The starting design is a 66-residue minibinder set against a Roadblock/LAMTOR2 domain-containing protein from Endopterygota. All structures and outcomes here come from a structural model, so they are plausible predictions that no experiment has checked.

Target: MTDDVKRFFHNIRKRVAGLNCIIITDRDGVPLMKVGDDKSLGMIMKPSFHTTFTMATEQSNKLGLGRNRNIISIYTGYQVVQMNKLPLLVTFIGTESCNIGHILALDQQIEMVLDEVKVAVTET

Starting design: MRKRFRLRLTFESPNGISEVELEVDDDGEVEIYLYIDPDDPEAIERVKRTLRRLYERIKPNFEELQ

The two are predicted to dock like this:
């Protein structure tokens, strides 16, 4: 099961143009799974990187616009998508040319795959 | 002029379309785009204020990547 999930995300990383890595964390930024081989992975393993986006999701949920689904940050040389699949957070990191629209189009497929993992995360 | 930073939030909405975007250009000027369905001017200002606050909170993470 875990191998099937990792294979799924490995295939996404290969299919999406410009996508360097995918990281799956819990609400606190604890890494559960990562795919990709990029030196930038060390910088995104900082807890503050992920907890900032958890806070951003929580603040966004209070706006009266419905449940936050994605936070997309585009900066010189980098694009980051944080997809809200709580209790899991999925972070996609790609180049300036990364096809964000392709990532967003995979939302339902990602949701279905992660439903199996969510049970494991909620167990203490 | 290129946009130096873009922050976009998307939402699960009954309408199927809700997103807001904040853009900062190379001069540091901020533009905010709202693709939402609020009637309330106070709600619109709350969204704009929150976007600016979130940008300031998120920006340092990306400056560390440089």
């Amino acid at each position: 099961m875990t191998d099937d999930v990792k294979r799924f995300f490995h295939n996404i990383r290969k299919r999406v143009a410009g996508l360097n890595c995918i990281i799956i964390t819990d609400r606190d930024g604890v890494p559960l799974m990562k795919v990709g081989d990029d030196k930038s992975l060390g910088m995104i393993m900082k807890p503050s990187f992920h907890t900032t986006f958890t806070m951003a999701t929580e603040q966004s949920n209070k706006l009266g616009l419905g449940r936050n689904r994605n936070i997309i940050s585009i900066y010189t040389g980098y694009q980051v998508v944080q997809m809200n699949k709580l209790p899991l957070l999925v972070t996609f990191i790609g180049t300036e040319s990364c096809n964000i629209g392709h990532i967003l189009a995979l939302d339902q497929q990602i949701e279905m795959v992660l439903d199996e993992v969510k049970v494991a995360v909620t167990e203490t | 002029m290129r946009k130096r930073f873009r922050l976009r939030l998307t939402f699960e909405s009954p309408n199927g379309i809700s997103e807001v975007e904040l853009e900062v250009d190379d001069d540091g000027e901020v533009e905010i785009y709202l693709y939402i369905d609020p009637d309330d001017p106070e709600a619109i200002e709350r969204v704009k204020r929150t976007l600016r606050r979130l940008y300031e909170r998120i920006k340092p993470n990306f400056e560390e990547l440089q």

The binder's first strand runs along a target strand, with binder R6, R8, T10 and E12 making backbone hydrogen bonds to the stretch from target I74 to R67. Binder F11 rests among target S60, L65, R67 and N68. Beside the strand, the binder's helix lies across the target's helical face: binder V47 and T50 meet target L63, binder L54 meets target M55, A56 and Q59, and binder F62 reaches target F53, S73, Y75 and V80.

Every substitution is in the binder, and each mutant is compared with its parent, the best design up to that point.

Does T50V/I58V reduce binding to the target?

Prediction: Yes, it reduces it. In the binder's helix, V50 keeps the threonine's contact with target L63 and adds target K62. The shorter V58 leaves target F53 for M55. Lost reach at position 58 may be the cost, though the pair cannot be separated.

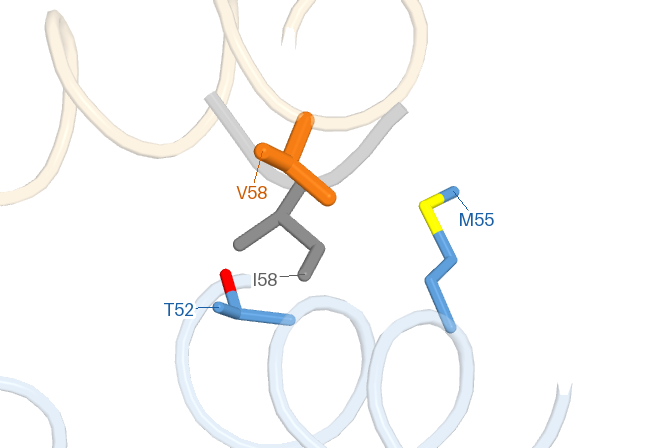
I58V near target T52 and M55, with the old binder overlaid on the new pose; in close-ups the old side chain is gray, the new one orange and target residues blue. In every panel, a dashed line is a polar contact in that particular model; the discussion ignores those that don't recur across predictions.

Would R4E/L9H help or hurt the interaction with the target?

Prediction: Hurt, badly. Binder R4 only grazes target I74 to T76, whereas binder L9 sits against target I71. Neither replacement holds a steady contact, and the binder adopts another pose. A polar histidine probably suits that hydrophobic neighbor poorly, although the charge reversal may also contribute.

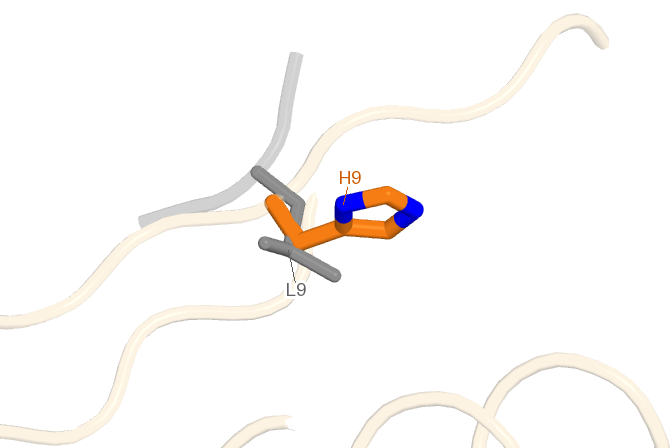
L9H, with the old binder overlaid on the new pose and no target residue near enough to draw.

Does E12Q/E63R raise, lower or preserve binding?

Prediction: Preserves it. On the binder's strand, Q12 gives up the salt bridge to target R69 but still lies against it and keeps the backbone bond to target R67. In the binder's helix, R63 loses only a faint touch on target Y75. The salt bridge appears dispensable, and the parent stays.

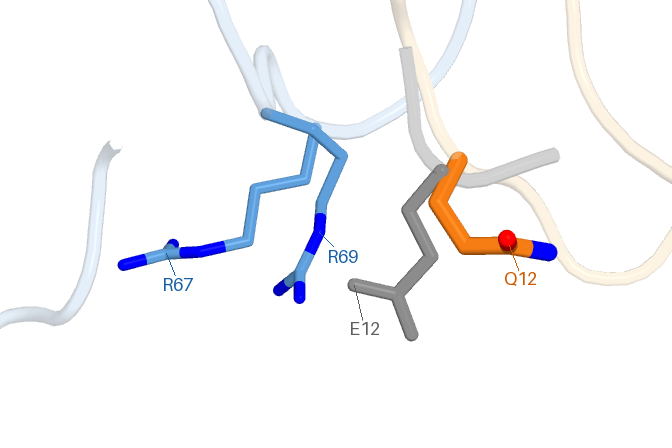
E12Q beside target R67 and R69.

Does L7M/F11W weaken binding?

Prediction: Yes, severely. The mutant has no reliable placement, so there are no new contacts to read. Binder L7 only brushes target I71 to S73, while F11 is surrounded by the target's loop region. Tryptophan may be too bulky there, but that remains an inference.

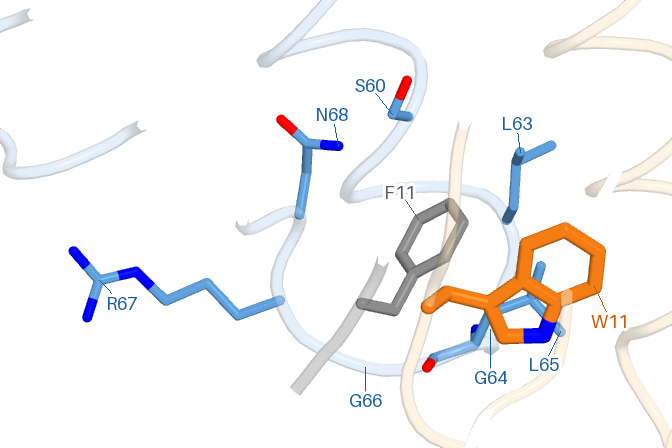
F11W, with the mutant overlaid on the parent's pose, near target S60 and L63 to N68.

Would T10N/F11T help or hurt?

Prediction: Hurt, by a wide margin. Binder N10 preserves the strand pairing but loses the threonine's side-chain bond to the backbone of target N70. Binder T11 bonds to the backbone of target L65, yet no longer reaches target S60. Elsewhere, binder I58 leaves target F53. A new hydrogen bond evidently need not repay lost packing.

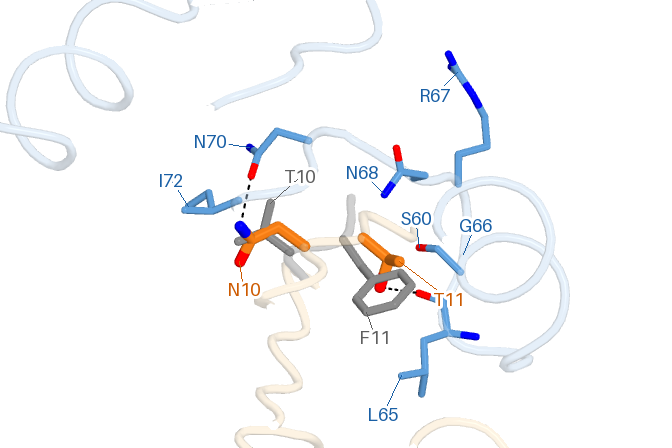
F11T and T10N among target S60, L65, N68 and N70.

Is binding raised, lowered or preserved by F62Y/Q66H?

Prediction: Lowered. Near the end of the binder's helix, Y62 retains target Y75 but loses the phenylalanine's contacts with F53, S73 and V80. At the binder's tip, H66 moves from target Y75 to T76. The added hydroxyl may be awkward in a largely nonpolar spot, though histidine could share the blame.

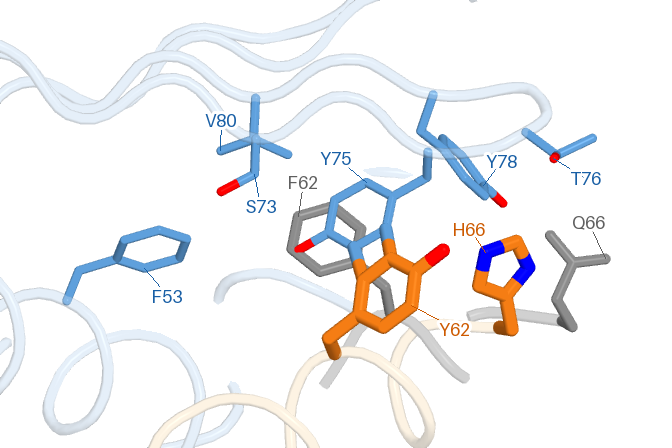
F62Y and Q66H near target F53, Y75, T76 and V80.

Does L7Q/N61A reduce binding?

Prediction: Yes, sharply. Binder Q7 gains packing against target I71 and a hydrogen bond to target S73, while A61 in the binder's helix still meets target F49. These contacts do not explain the drop. Perhaps leucine at position 7 supports the binder's own fold.

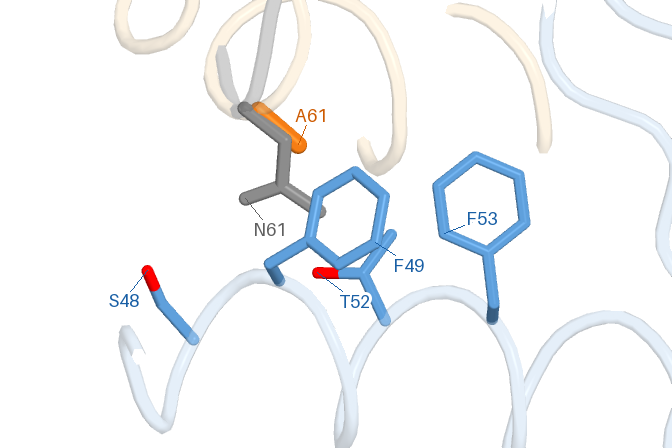
N61A near target S48, F49, T52 and F53.

Would L9V/E64F help or hurt the interaction?

Prediction: Hurt. The shorter binder V9 only skims target I71 and its neighbors, where leucine makes firm contact. At the helix end, binder F64 gives up the salt bridge to target K46 and finds no lasting partner. Either loss could account for the decline.

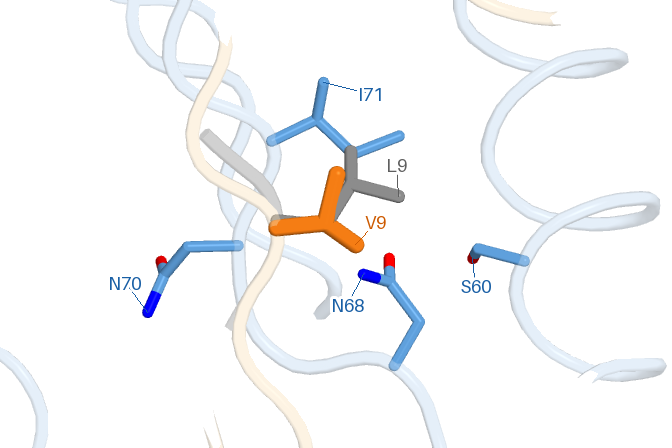
L9V facing target S60, N68, N70 and I71.

Does T10I/S18N raise, lower or preserve binding?

Prediction: Raises it. Binder I10 keeps the strand's backbone bonds and rests against target N70 in place of the threonine's side-chain hydrogen bonds. On the binder's second strand, N18 turns a glancing touch on target L65 into packing and a hydrogen bond to its backbone. Binder R46 also gains a bond to the backbone of target L63.

Isoleucine favors strands and asparagine reaches farther than serine, so both may contribute. This mutant becomes the parent.

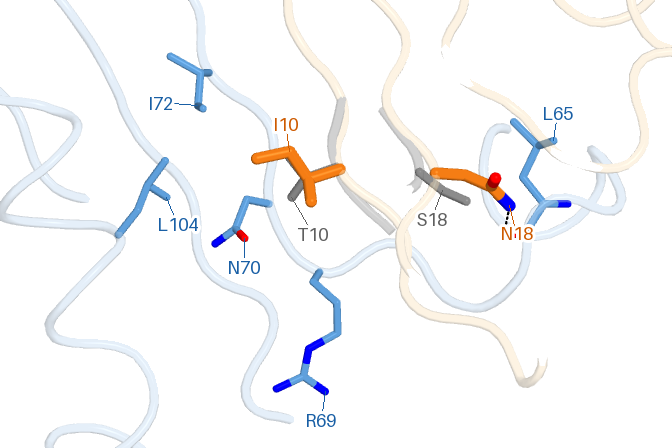
T10I and S18N with target L65, N70, I72 and L104.

Does F5L/F11A reduce binding?

Prediction: Yes, greatly. Early in the binder's strand, L5 still meets target Y75. Binder A11, however, keeps only target L65, abandoning S60, G66, R67 and N68. The emptied space is the likelier cause, since a methyl group can neither fill it nor bond to its polar rim.

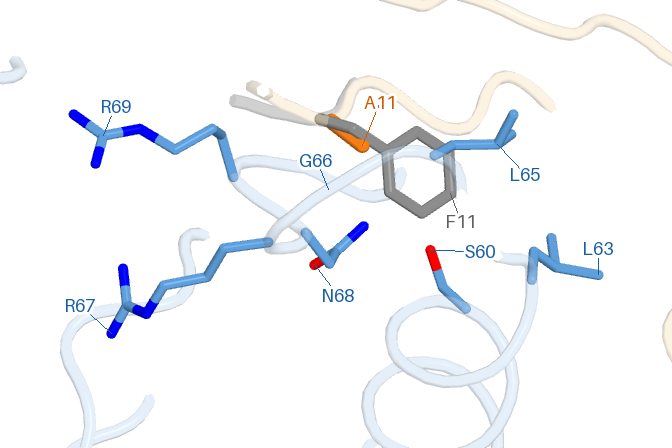
F11A near target S60 and L65 to R69.

Would F11I/I58G help or hurt?

Prediction: Hurt, heavily, with no trustworthy pose remaining. Isoleucine changes the shape presented to the target loop, while glycine removes the side chain that meets target F53 and tends to destabilize a helix. We cannot tell how the damage divides.

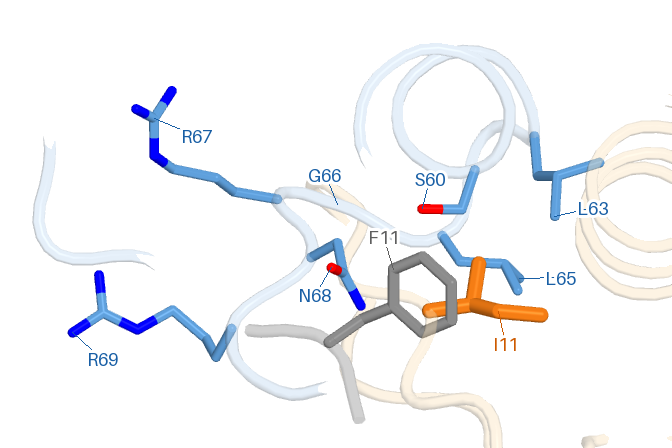
F11I, with the mutant overlaid on the parent's pose, near target S60, L63 and L65 to R69.

Is binding raised, lowered or preserved by K3R/R53K?

Prediction: Preserved. Binder position 3, in the opening loop, has no stable target contact with either residue, and binder K53 loses only a marginal touch on target Q59. Both substitutions keep their charge at the periphery, which probably explains the indifference. The parent stays.

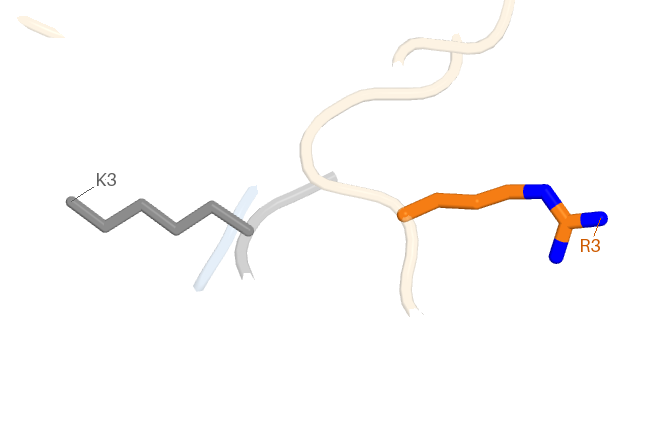
K3R, with the old binder overlaid on the new pose and no target residue within drawing range.

Does R8Y/F11V reduce binding?

Prediction: No, binding holds. Binder Y8 keeps the backbone bond to target I72 and extends its packing to I74. Binder V11 retains the phenylalanine's partners except target G66, and binder L9 now reaches target S60. So position 11 need not be aromatic, although tyrosine may be offsetting a cost. Neither substitution is carried forward.

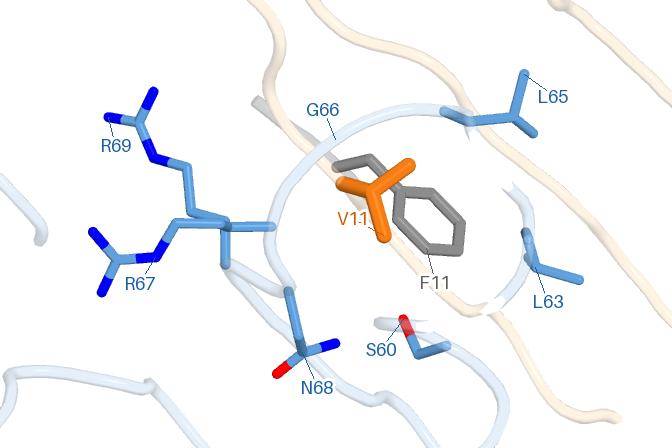
F11V among target S60, L65, R67 and N68.

Would L9K/R57W help or hurt?

Prediction: Hurt, drastically, and the mutant cannot be placed with confidence. Lysine brings a charge where binder L9 meets target I71, and tryptophan brings a rigid ring where binder R57 lies along target M55. Burying the charge is a plausible problem, consistent with the histidine mutant, but the ring may matter too.

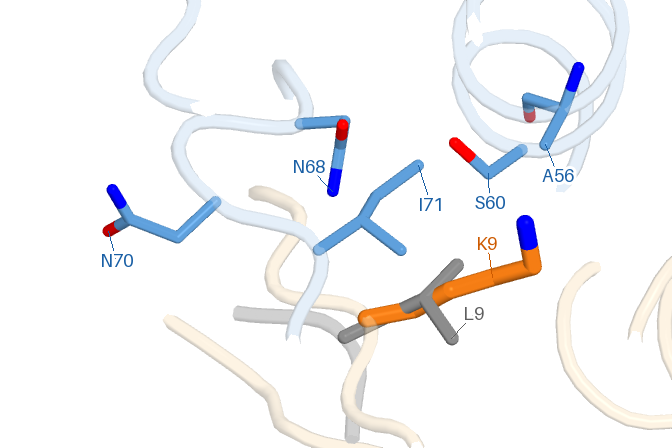
L9K, with the mutant overlaid on the parent's pose, near target A56, S60, N68, N70 and I71.

Does S13H/R57S raise, lower or preserve binding?

Prediction: Lowers it. In the loop after the binder's first strand, H13 sits more firmly against target L65 and G66. But binder S57 just grazes target T52, and both it and binder L54 lose target M55. Uncovering that methionine may outweigh the gain at the loop.

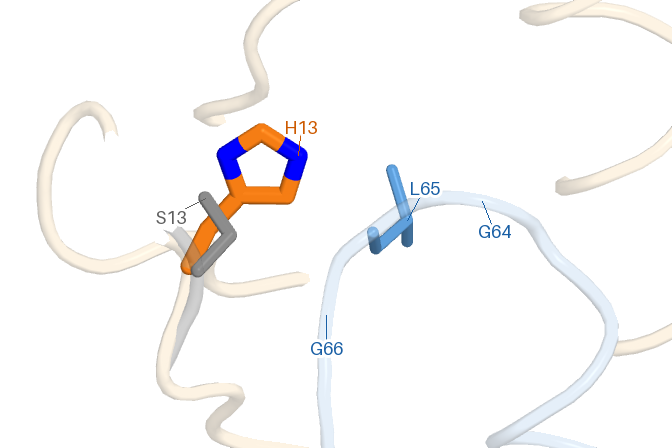
S13H beside target G64, L65 and G66.

Does F11N/F62V reduce binding?

Prediction: No, it increases it. Binder N11 still nestles against target L65 to N68, and now hydrogen bonds to the S60 and N68 side chains and the S60 and G66 backbone. Binder V62 keeps only target Y75, while binder L9, I10 and I58 gain target S60, I72 and M55, respectively.

Asparagine's amide both donates and accepts hydrogen bonds, which seems to suit this polar rim, though its effect is not isolated. Tyrosine at 62 shed the same contacts as valine, so that loss alone cannot explain the earlier decline. This mutant becomes the parent.

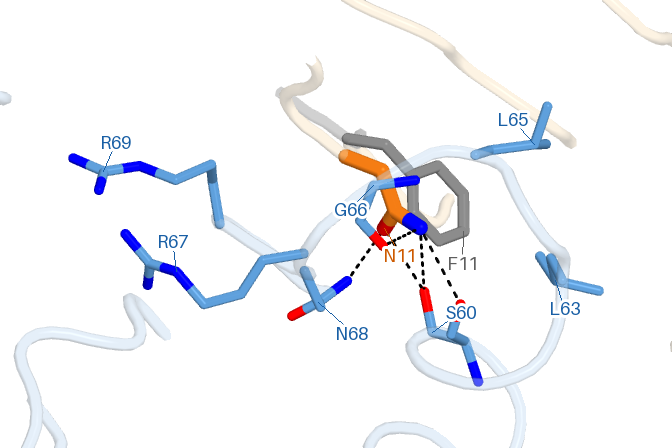
F11N among target S60, L65, G66, R67 and N68.

Would L9I/V47I help or hurt?

Prediction: Neither, really. Binder I9 meets target S60 and I71 just as leucine does, and I47 in the binder's helix shifts from target L63 to L65. Binder N11 loses its bond to the target S60 side chain with little apparent net cost. Similar hydrophobic shapes seem to serve equally well, and the parent stays.

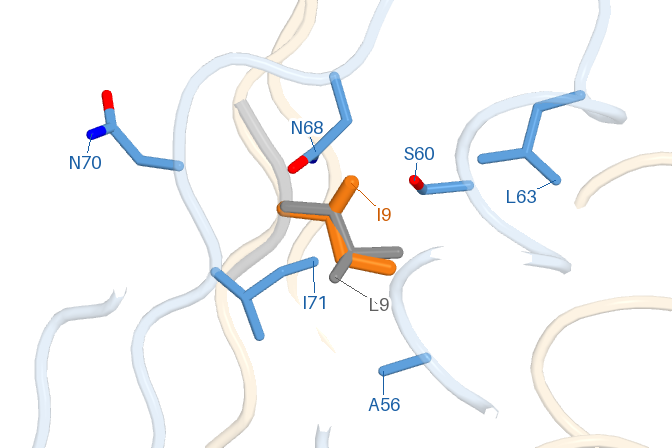
L9I near target A56, S60 and I71.

Is binding raised, lowered or preserved by I10T/N11F?

Prediction: Lowered. Restoring binder T10 recovers side-chain hydrogen bonds to target N70 but gives up packing on target I72 and L104. Binder F11 adds contact with target L63 but cannot make the asparagine's hydrogen bonds. This supports I10 and N11 as a pair, without dividing the credit.

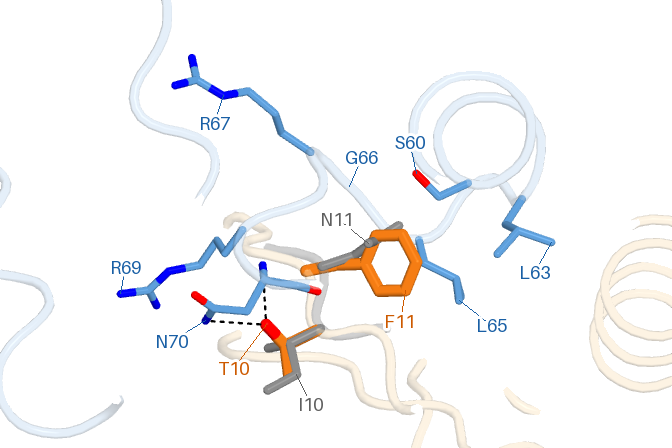
N11F and I10T near target S60, L63, L65 and N70.

The best design overall carries T10I/F11N/S18N/F62V. It is predicted to bind far better than the starting design, with a confidently modelled interface.

Final design: MRKRFRLRLINESPNGINEVELEVDDDGEVEIYLYIDPDDPEAIERVKRTLRRLYERIKPNVEELQ

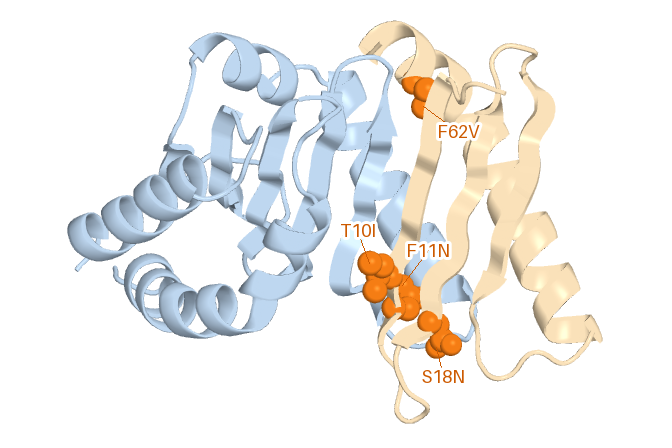
The final complex, with the target pale blue, the binder pale orange and the side chains changed from the start as orange spheres.

What, then, does this target want? The predictions favor a binder strand paired with target R67 to I74 through the backbone of positions 6, 8, 10 and 12. Along it, they favor leucine or isoleucine at 9 against target I71, isoleucine at 10 reaching target I72 and L104, and asparagine at 11 bonding around target S60, G66 and N68. Asparagine at binder position 18 adds a hold on target L65.

On the binder's helix, the favored arrangement keeps V47 and T50 against target L63, and L54, R57 and I58 over target M55. Valine suffices at 62, beside target Y75, and the salt bridge from position 12 appears optional.

Because the substitutions come in pairs, the cautions are tentative. The predictions disfavor mutants that replace binder L7 or R57, shorten I58, put tyrosine at 62, or put histidine, lysine or valine at 9. Position 11 appears to need a particular fit that size alone does not describe: phenylalanine and valine are tolerated, while mutants carrying alanine, threonine, isoleucine or tryptophan there all fare far worse.